Fitting a nanobody to a DUF7674 domain-containing protein

A histidine stands out in the largely helical site on this target, a DUF7674 domain-containing protein from Paenibacillaceae: both the framework and CDR3 of the starting nanobody gather around it. Elsewhere the site mixes glutamates with nonpolar patches. All structures and binding outcomes here are computed, not measured.

Target sequence: MDYEELINYLLIQFPSLKEEYLENEHMHGLPHCVYETILVPEIEVWCKTKNDNNLVKLSDFLEELLLSDDSKIKEVVNVSVLEPIVLGSKDIIPYLSRHLHEVSQQELDYWQKRYSINDN

Starting nanobody: QVQLQESGGGLVQAGGSLRLSCAASGTIDSIVQSGWYRQAPGKEREFVAAIYRSGITDYADSVKGRFTISRDNAKNTVYLQMNSLKPEDTAVYYCAVFVRAPGVRFAKVYWGQGTQVTVSS

Modelled complex:
């Protein structure tokens, strides 16, 4: 899988996102936009509603992407999923972390540390 | 609620340059992406360039190497530097921002009114 397949792969794994994607043609072909504006809000909903089935699928999905040899794929996960969660959705992090695998948790920890430095 | 003010369009000879500006005001902390789209007469609106919160940029293939998107966070303004302009770049250029607030499920897009760019041969 490569960077250009990221949107299709997301919609295959999470078919419920397809309607929102199709209704927003201006996002088509922009993985960073789609992941931050469509996937991240769903992650928030899944955490708040304790949708563990989708969170287990999500954790496997994110770990697979972060293990990719393609740095552009890892960049989408880091800056268009994990960083936005740390910046705007801190309240879901404890519940999300219960599901994350090792690499995903390490990357999330990096972003949390990066944005907490000024708290000292 | 985001308000957009576009400027910088006009008439230019082929090979020339223009710089478009898009100033944002309102609830700008919720902006996850800013970008430029364009619509030529008789064609559908097409993507030109985007800049994300992280600073990452995306470009349409037709403008790569000629156009540069940038942002001034102090002025909440996004720019599109257009160099080596061609008659094919003639279009109305629209600023767009994508907004997502915490607790809101769907992102909302806000559009500027557009600015005309005309490139004469």
């Amino acid at each position: 899988m490569d960077y250009e397949e990221l949107i299709n792969y997301l919609l295959i794994q999470f078919p419920s996102l397809k309607e929102e994607y199709l209704e927003n043609e201006h996002m088509h072909g922009l993985p960073h936009c789609v992941y931050e504006t469509i996937l991240v809000p769903e992650i928030e909903v899944w955490c708040k509603t304790k949708n563990d089935n989708n969170l287990v699928k999500l954790s496997d999905f994110l770990e697979e992407l972060l293990l990719s040899d393609d740095s552009k794929i890892k960049e989408v996960v880091n800056v268009s999923v994990l960083e936005p969660i740390v910046l705007g959705s801190k309240d879901i992090i404890p519940y999300l972390s219960r599901h994350l695998h090792e690499v995903s948790q390490q990357e999330l920890d990096y972003w949390q540390k990066r944005y907490s430095i000024n708290d000292n | 609620q985001v308000q957009l003010q576009e400027s910088g369009g006009g008439l230019v000879q082929a090979g020339g340059s223009l710089r478009l500006s898009c100033a944002a005001s309102g609830t700008i902390d919720s902006i996850v992406q800013s970008g430029w789209y364009r619509q030529a007469p008789g064609k559908e609106r097409e993507f030109v360039a985007a800049i994300y919160r992280s600073g990452i940029t995306d470009y349409a293939d037709s403008v790569k190497g000629r156009f540069t998107i940038s942002r001034d966070n102090a002025k909440n303004t996004v720019y599109l530097q257009m160099n080596s302009l061609k008659p094919e770049d003639t279009a109305v250029y629209y600023c767009a921002v994508f907004v997502r607030a915490p607790g809101v499920r769907f992102a909302k897009v806000y559009w500027g009114q557009g600015t005309q760019v005309t490139v004469s041969s």

Numbering runs sequentially along each chain, without an antibody scheme. The histidine is the target's H26. Every substitution is made in the nanobody, and each trial is compared with the parent, the best design so far.

V109, in CDR3, rests against the target's H26. What does V109I do? The modelled interface is essentially unchanged, so the parent keeps valine. Isoleucine meets the same histidine, and its extra carbon seems to find nothing more to touch.

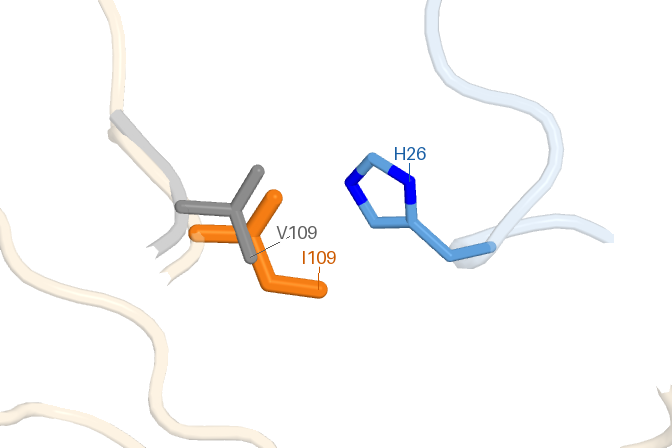
V109I beside the target's H26, with the old side chain gray, the new one orange and target residues blue. These views use one predicted model apiece and draw its polar contacts as dashes; only those that persist from model to model count as bonds in the text.

V32 in CDR1 lies against the target's E36, and R53 in CDR2 forms a salt bridge with that same glutamate. How does V32I+R53M fare? The modelled interface deteriorates sharply, and the pair is dropped. No reliable pose emerges, so there are no new contacts to read. Removing a positive charge beside E36 is a plausible cause, but the two substitutions cannot be separated here.

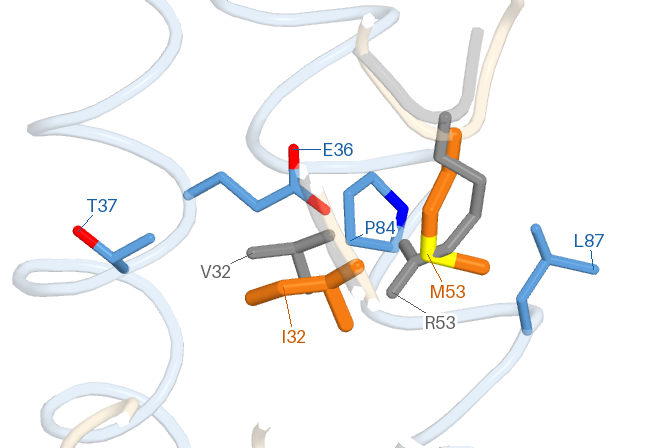
V32I+R53M with the target's E36, T37, P84 and L87.

In CDR3, F98 touches the target's H26, M27 and C33. What follows from F98H? The modelled interface improves, and this design becomes the parent. H98 stays against H26 and C33 and adds a hydrogen bond to H26. It leaves M27, and the nanobody's Q33 loses touch with C33. A ring that can both pack and hydrogen-bond probably suits the target's histidine better than a purely nonpolar one.

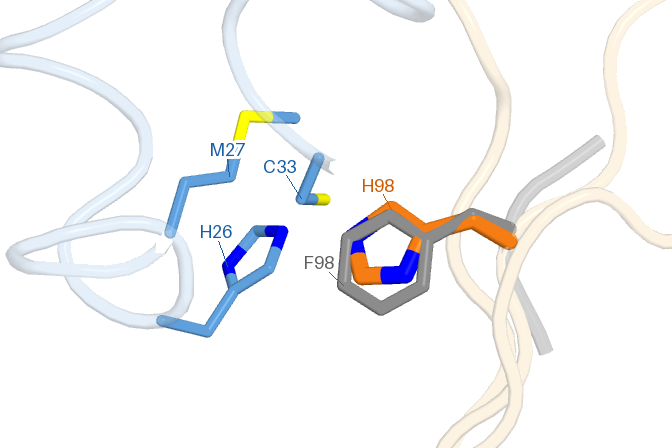
F98H with the target's H26, M27 and C33.

D58, in CDR2, sits against the target's L30. Does D58E, the same charge on a longer side chain, matter? The modelled interface improves greatly, and E58 is carried forward. It trades the L30 contact for a hydrogen bond to the target's Y3. The added methylene apparently brings the carboxylate within reach of the tyrosine.

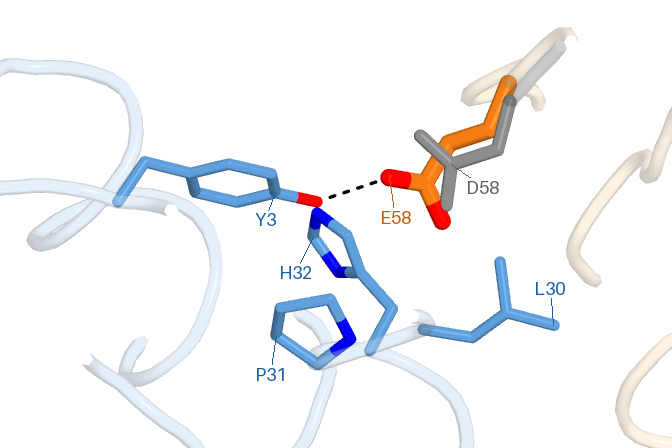
D58E with the target's Y3, L30, P31 and H32.

I56 in CDR2 nestles among the target's H32, E75 and V79, while F106 in CDR3 touches its E20. What comes of I56D+F106W? A large deterioration of the modelled interface leaves the parent in place. The pose shifts: D56 only grazes the target's S71, W106 lies on its V40, P41 and P84, and the nanobody's Y52 parts from C33. A carboxylate is likely unwelcome beside V79 and E75, but the bulky tryptophan could also drive the shift.

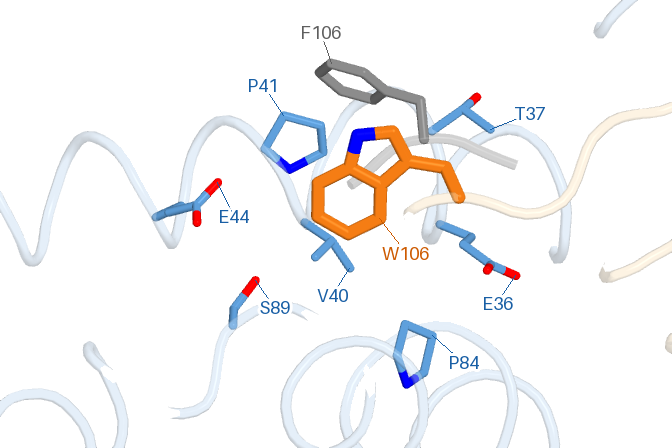
F106W, with the old binder laid onto the new pose, near target residues including V40, P41 and P84.

R100, in CDR3, leans on the target's P41 and forms a salt bridge with its E44. What is the effect of R100Y? The modelled interface deteriorates steeply, and arginine stays. Tyrosine preserves the P41 contact but not the salt bridge. The nanobody's H98 moves from the target's C33 to T37, and its F106 picks up P41 and E42. The new packing seems a poor exchange for the charge pair.

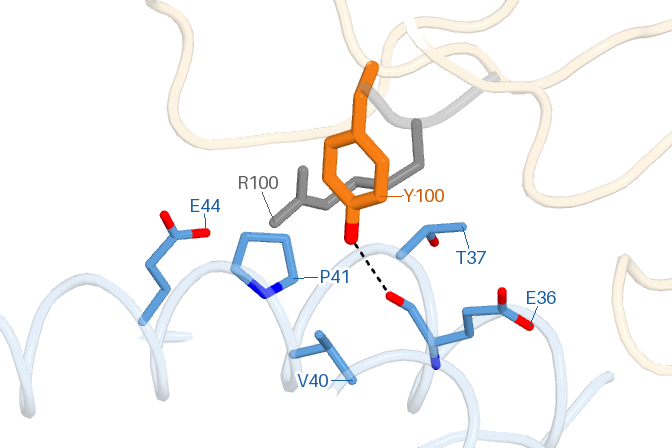
R100Y with target residues including P41 and E44.

In the current parent, R53 of CDR2 only brushes the target's E36 and L87. What happens with R53G? Here the modelled interface deteriorates severely, and the substitution is discarded. Glycine remains marginally near E36, but contacts change elsewhere. The nanobody's I56 loses the target's H32 to E58, H98 leaves H26 and C33 for T37, and R100 hydrogen-bonds to the target's S89. Arginine may offer longer-range attraction to this acidic surface, and glycine may also loosen CDR2.

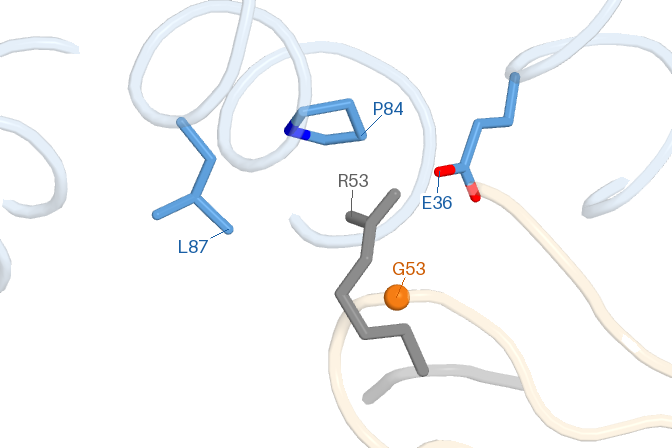
R53G with the target's E36, P84 and L87.

The ring of F106, in CDR3, meets the target's E20. What does adding a hydroxyl through F106Y do? The modelled interface holds about level, and the parent is retained. Tyrosine touches E20 just as phenylalanine does, and its hydroxyl appears to find no partner in this design.

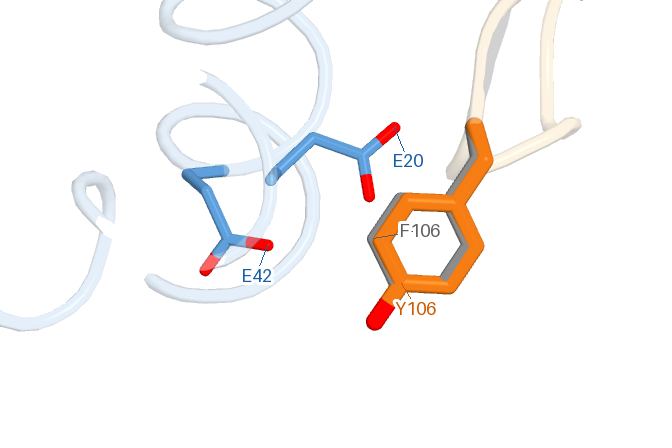
F106Y with the target's E20 and E42.

E58 in CDR2 hydrogen-bonds to the target's Y3, and P102 in CDR3 lightly touches its G88. How does E58V+P102T turn out? The modelled interface deteriorates markedly, so neither is kept. V58 merely skims the target's H32, and T102 has no lasting contact. The nanobody's Y52 gains a hydrogen bond to the backbone of the target's C33, while R53 reaches L87 and F106 reaches I38. Losing the bond to Y3 is a likely cost, though removing proline's rigidity may contribute.

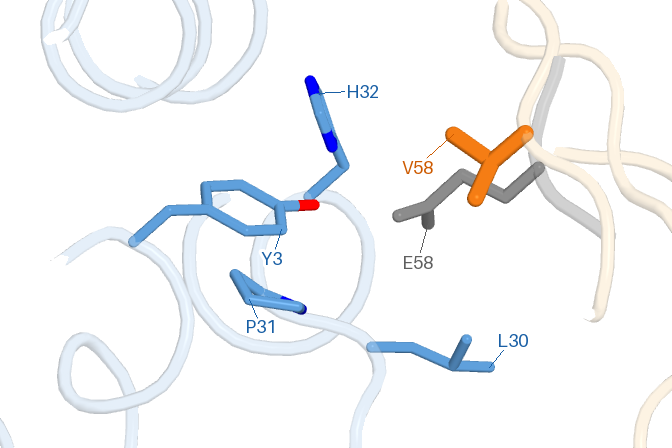
E58V with the target's Y3, L30, P31 and H32.

G103, in CDR3, makes only glancing contact with the target's E44. What results from G103L? The modelled interface deteriorates, and glycine remains. Leucine touches E44 just as faintly, so the contacts do not explain the result. The loop may need a backbone shape that glycine adopts more easily.

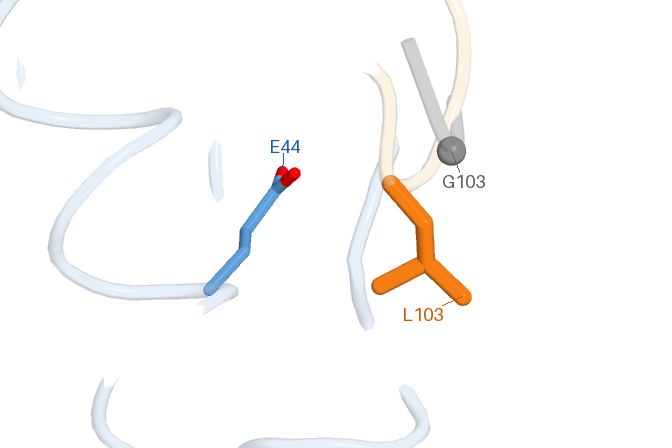
G103L beside the target's E44.

A101, also in CDR3, has no persistent contact with the target. Does A101V make a difference? It improves the modelled interface and joins the parent. Valine has no persistent contact either, but the backbone of the nanobody's G103 now hydrogen-bonds to the target's E44. The branched side chain may act indirectly, settling the loop into a shape that presents its backbone to the glutamate.

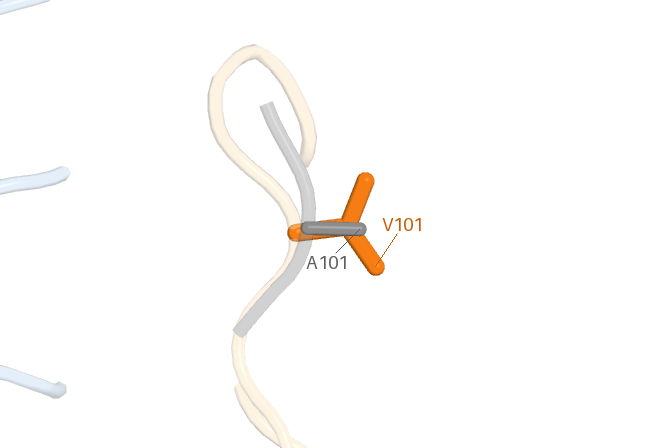
A101V, with no target residue close enough to be drawn.

E58 of CDR2 still hydrogen-bonds to the target's Y3. What does E58D do in this parent? The modelled interface deteriorates, so glutamate is kept. Aspartate returns to the target's L30 and gives up Y3. Since the charge is the same, this supports the inference that reach is what matters between these two acids.

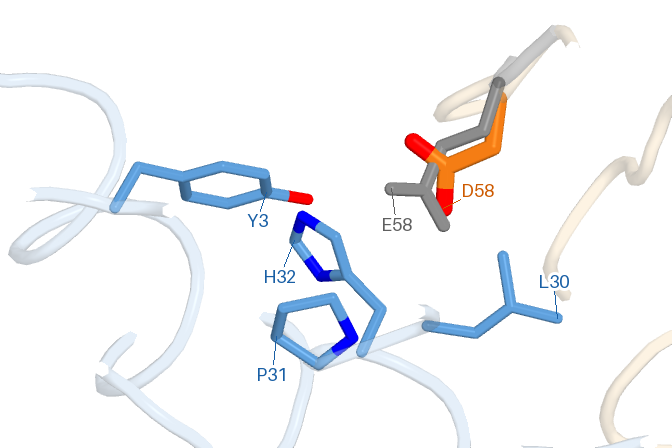
E58D with the target's Y3, L30, P31 and H32.

R105, in CDR3, forms a salt bridge with the target's E42 and lies along its V45. Where does R105N lead? The modelled interface deteriorates heavily, and the parent stands. Asparagine holds no stable contact, and the nanobody's H98, R100 and P102 lose their packing against H26, P41 and G88, respectively. Its R53 gains bonds to the target's E83 and V79 backbone, and H98 meets T37, without making up the loss. A short, neutral side chain presumably replaces neither arginine's charge nor its long nonpolar stem.

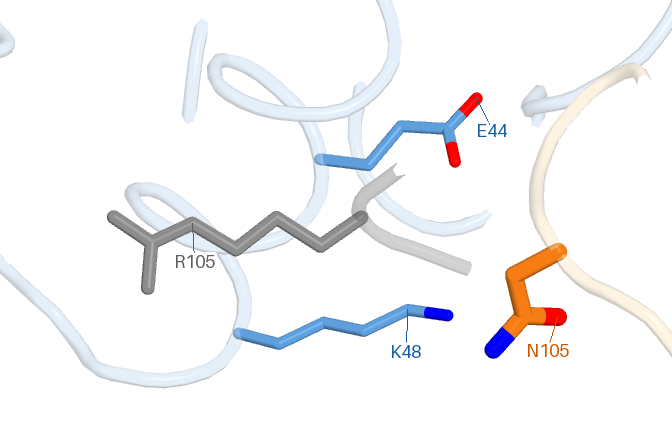
R105N, with the old binder laid onto the new pose, near the target's E44 and K48.

In CDR3, F106 touches the target's E20 and neighboring A107 touches its T37. What about F106Y+A107G? Together they improve the modelled interface, and both enter the parent. G107 has no regular contact, but Y106 spreads across the target's E20, I38, P41 and E42 and hydrogen-bonds to E42. The nanobody's V32 gains T37, Q33 regains C33, and framework R45 forms a salt bridge with the target's E25, while H98, R100 and P102 release C33, P41 and G88, respectively. Glycine may give the tyrosine room to settle. However, F106Y alone is neutral in a parent lacking V101, and A107G is untested alone, so neither earns separate credit.

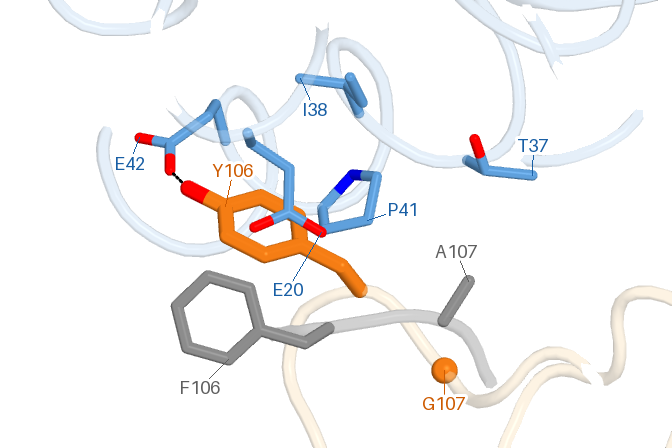
F106Y+A107G with the target's E20, T37, I38, P41 and E42.

Y106 of CDR3 now covers the target's E20, I38, P41 and E42, with a hydrogen bond to E42. How does Y106I compare? The modelled interface deteriorates, and tyrosine stays. Isoleucine touches E20, T37 and I38 but misses P41 and E42, and the nanobody's R45 loses its salt bridge to E25. Nonpolar bulk alone seems unable to match the ring's reach and its hydroxyl.

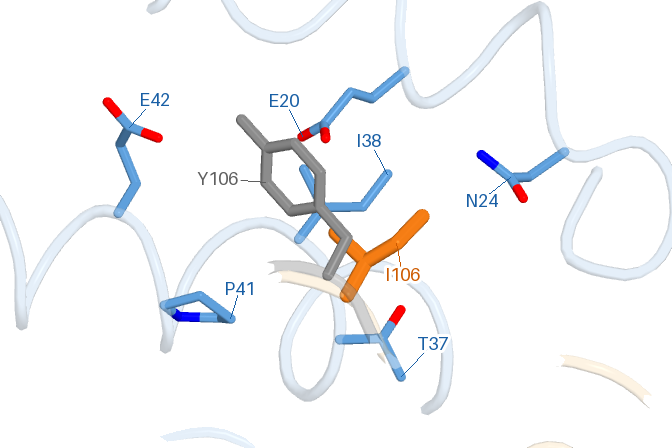
Y106I with target residues including E20, T37, I38, P41 and E42.

The best design overall carries D58E+F98H+A101V+F106Y+A107G. Its modelled interface is greatly improved over the start and is predicted with confidence.

Final nanobody: QVQLQESGGGLVQAGGSLRLSCAASGTIDSIVQSGWYRQAPGKEREFVAAIYRSGITEYADSVKGRFTISRDNAKNTVYLQMNSLKPEDTAVYYCAVHVRVPGVRYGKVYWGQGTQVTVSS

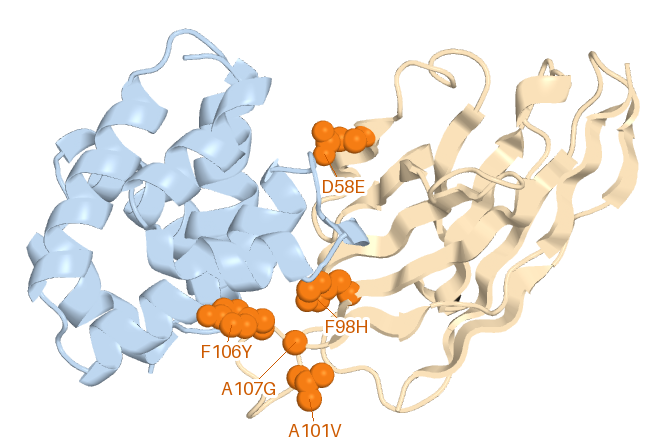
The whole final complex, with the target pale blue, the nanobody pale orange and side chains that differ from the start as orange spheres.

The predictions favor a binder that meets this target's glutamates with arginines: R53 for E36 and E83, R100 for E44 and R105 for E42, with framework R45 also reaching E25. Around the target's H26 they favor a hydrogen-bonding histidine at binder position 98, alongside Y37, W111 and either valine or isoleucine at 109. Position 58 does best with glutamate, long enough to reach the target's Y3. The binder's F47, Y52 and I56 supply packing across the target's L30, H32, C33 and V79, though none is tested alone. In CDR3, the preferred combination is valine at 101, glycine at 103, and tyrosine at 106 together with glycine at 107.

The predictions argue against trading the arginines at 53, 100 or 105 for neutral residues, shortening 58, or placing leucine at 103 or isoleucine at 106. Aspartate at 56 and tryptophan at 106 are disfavored as a pair, with the share of each unresolved.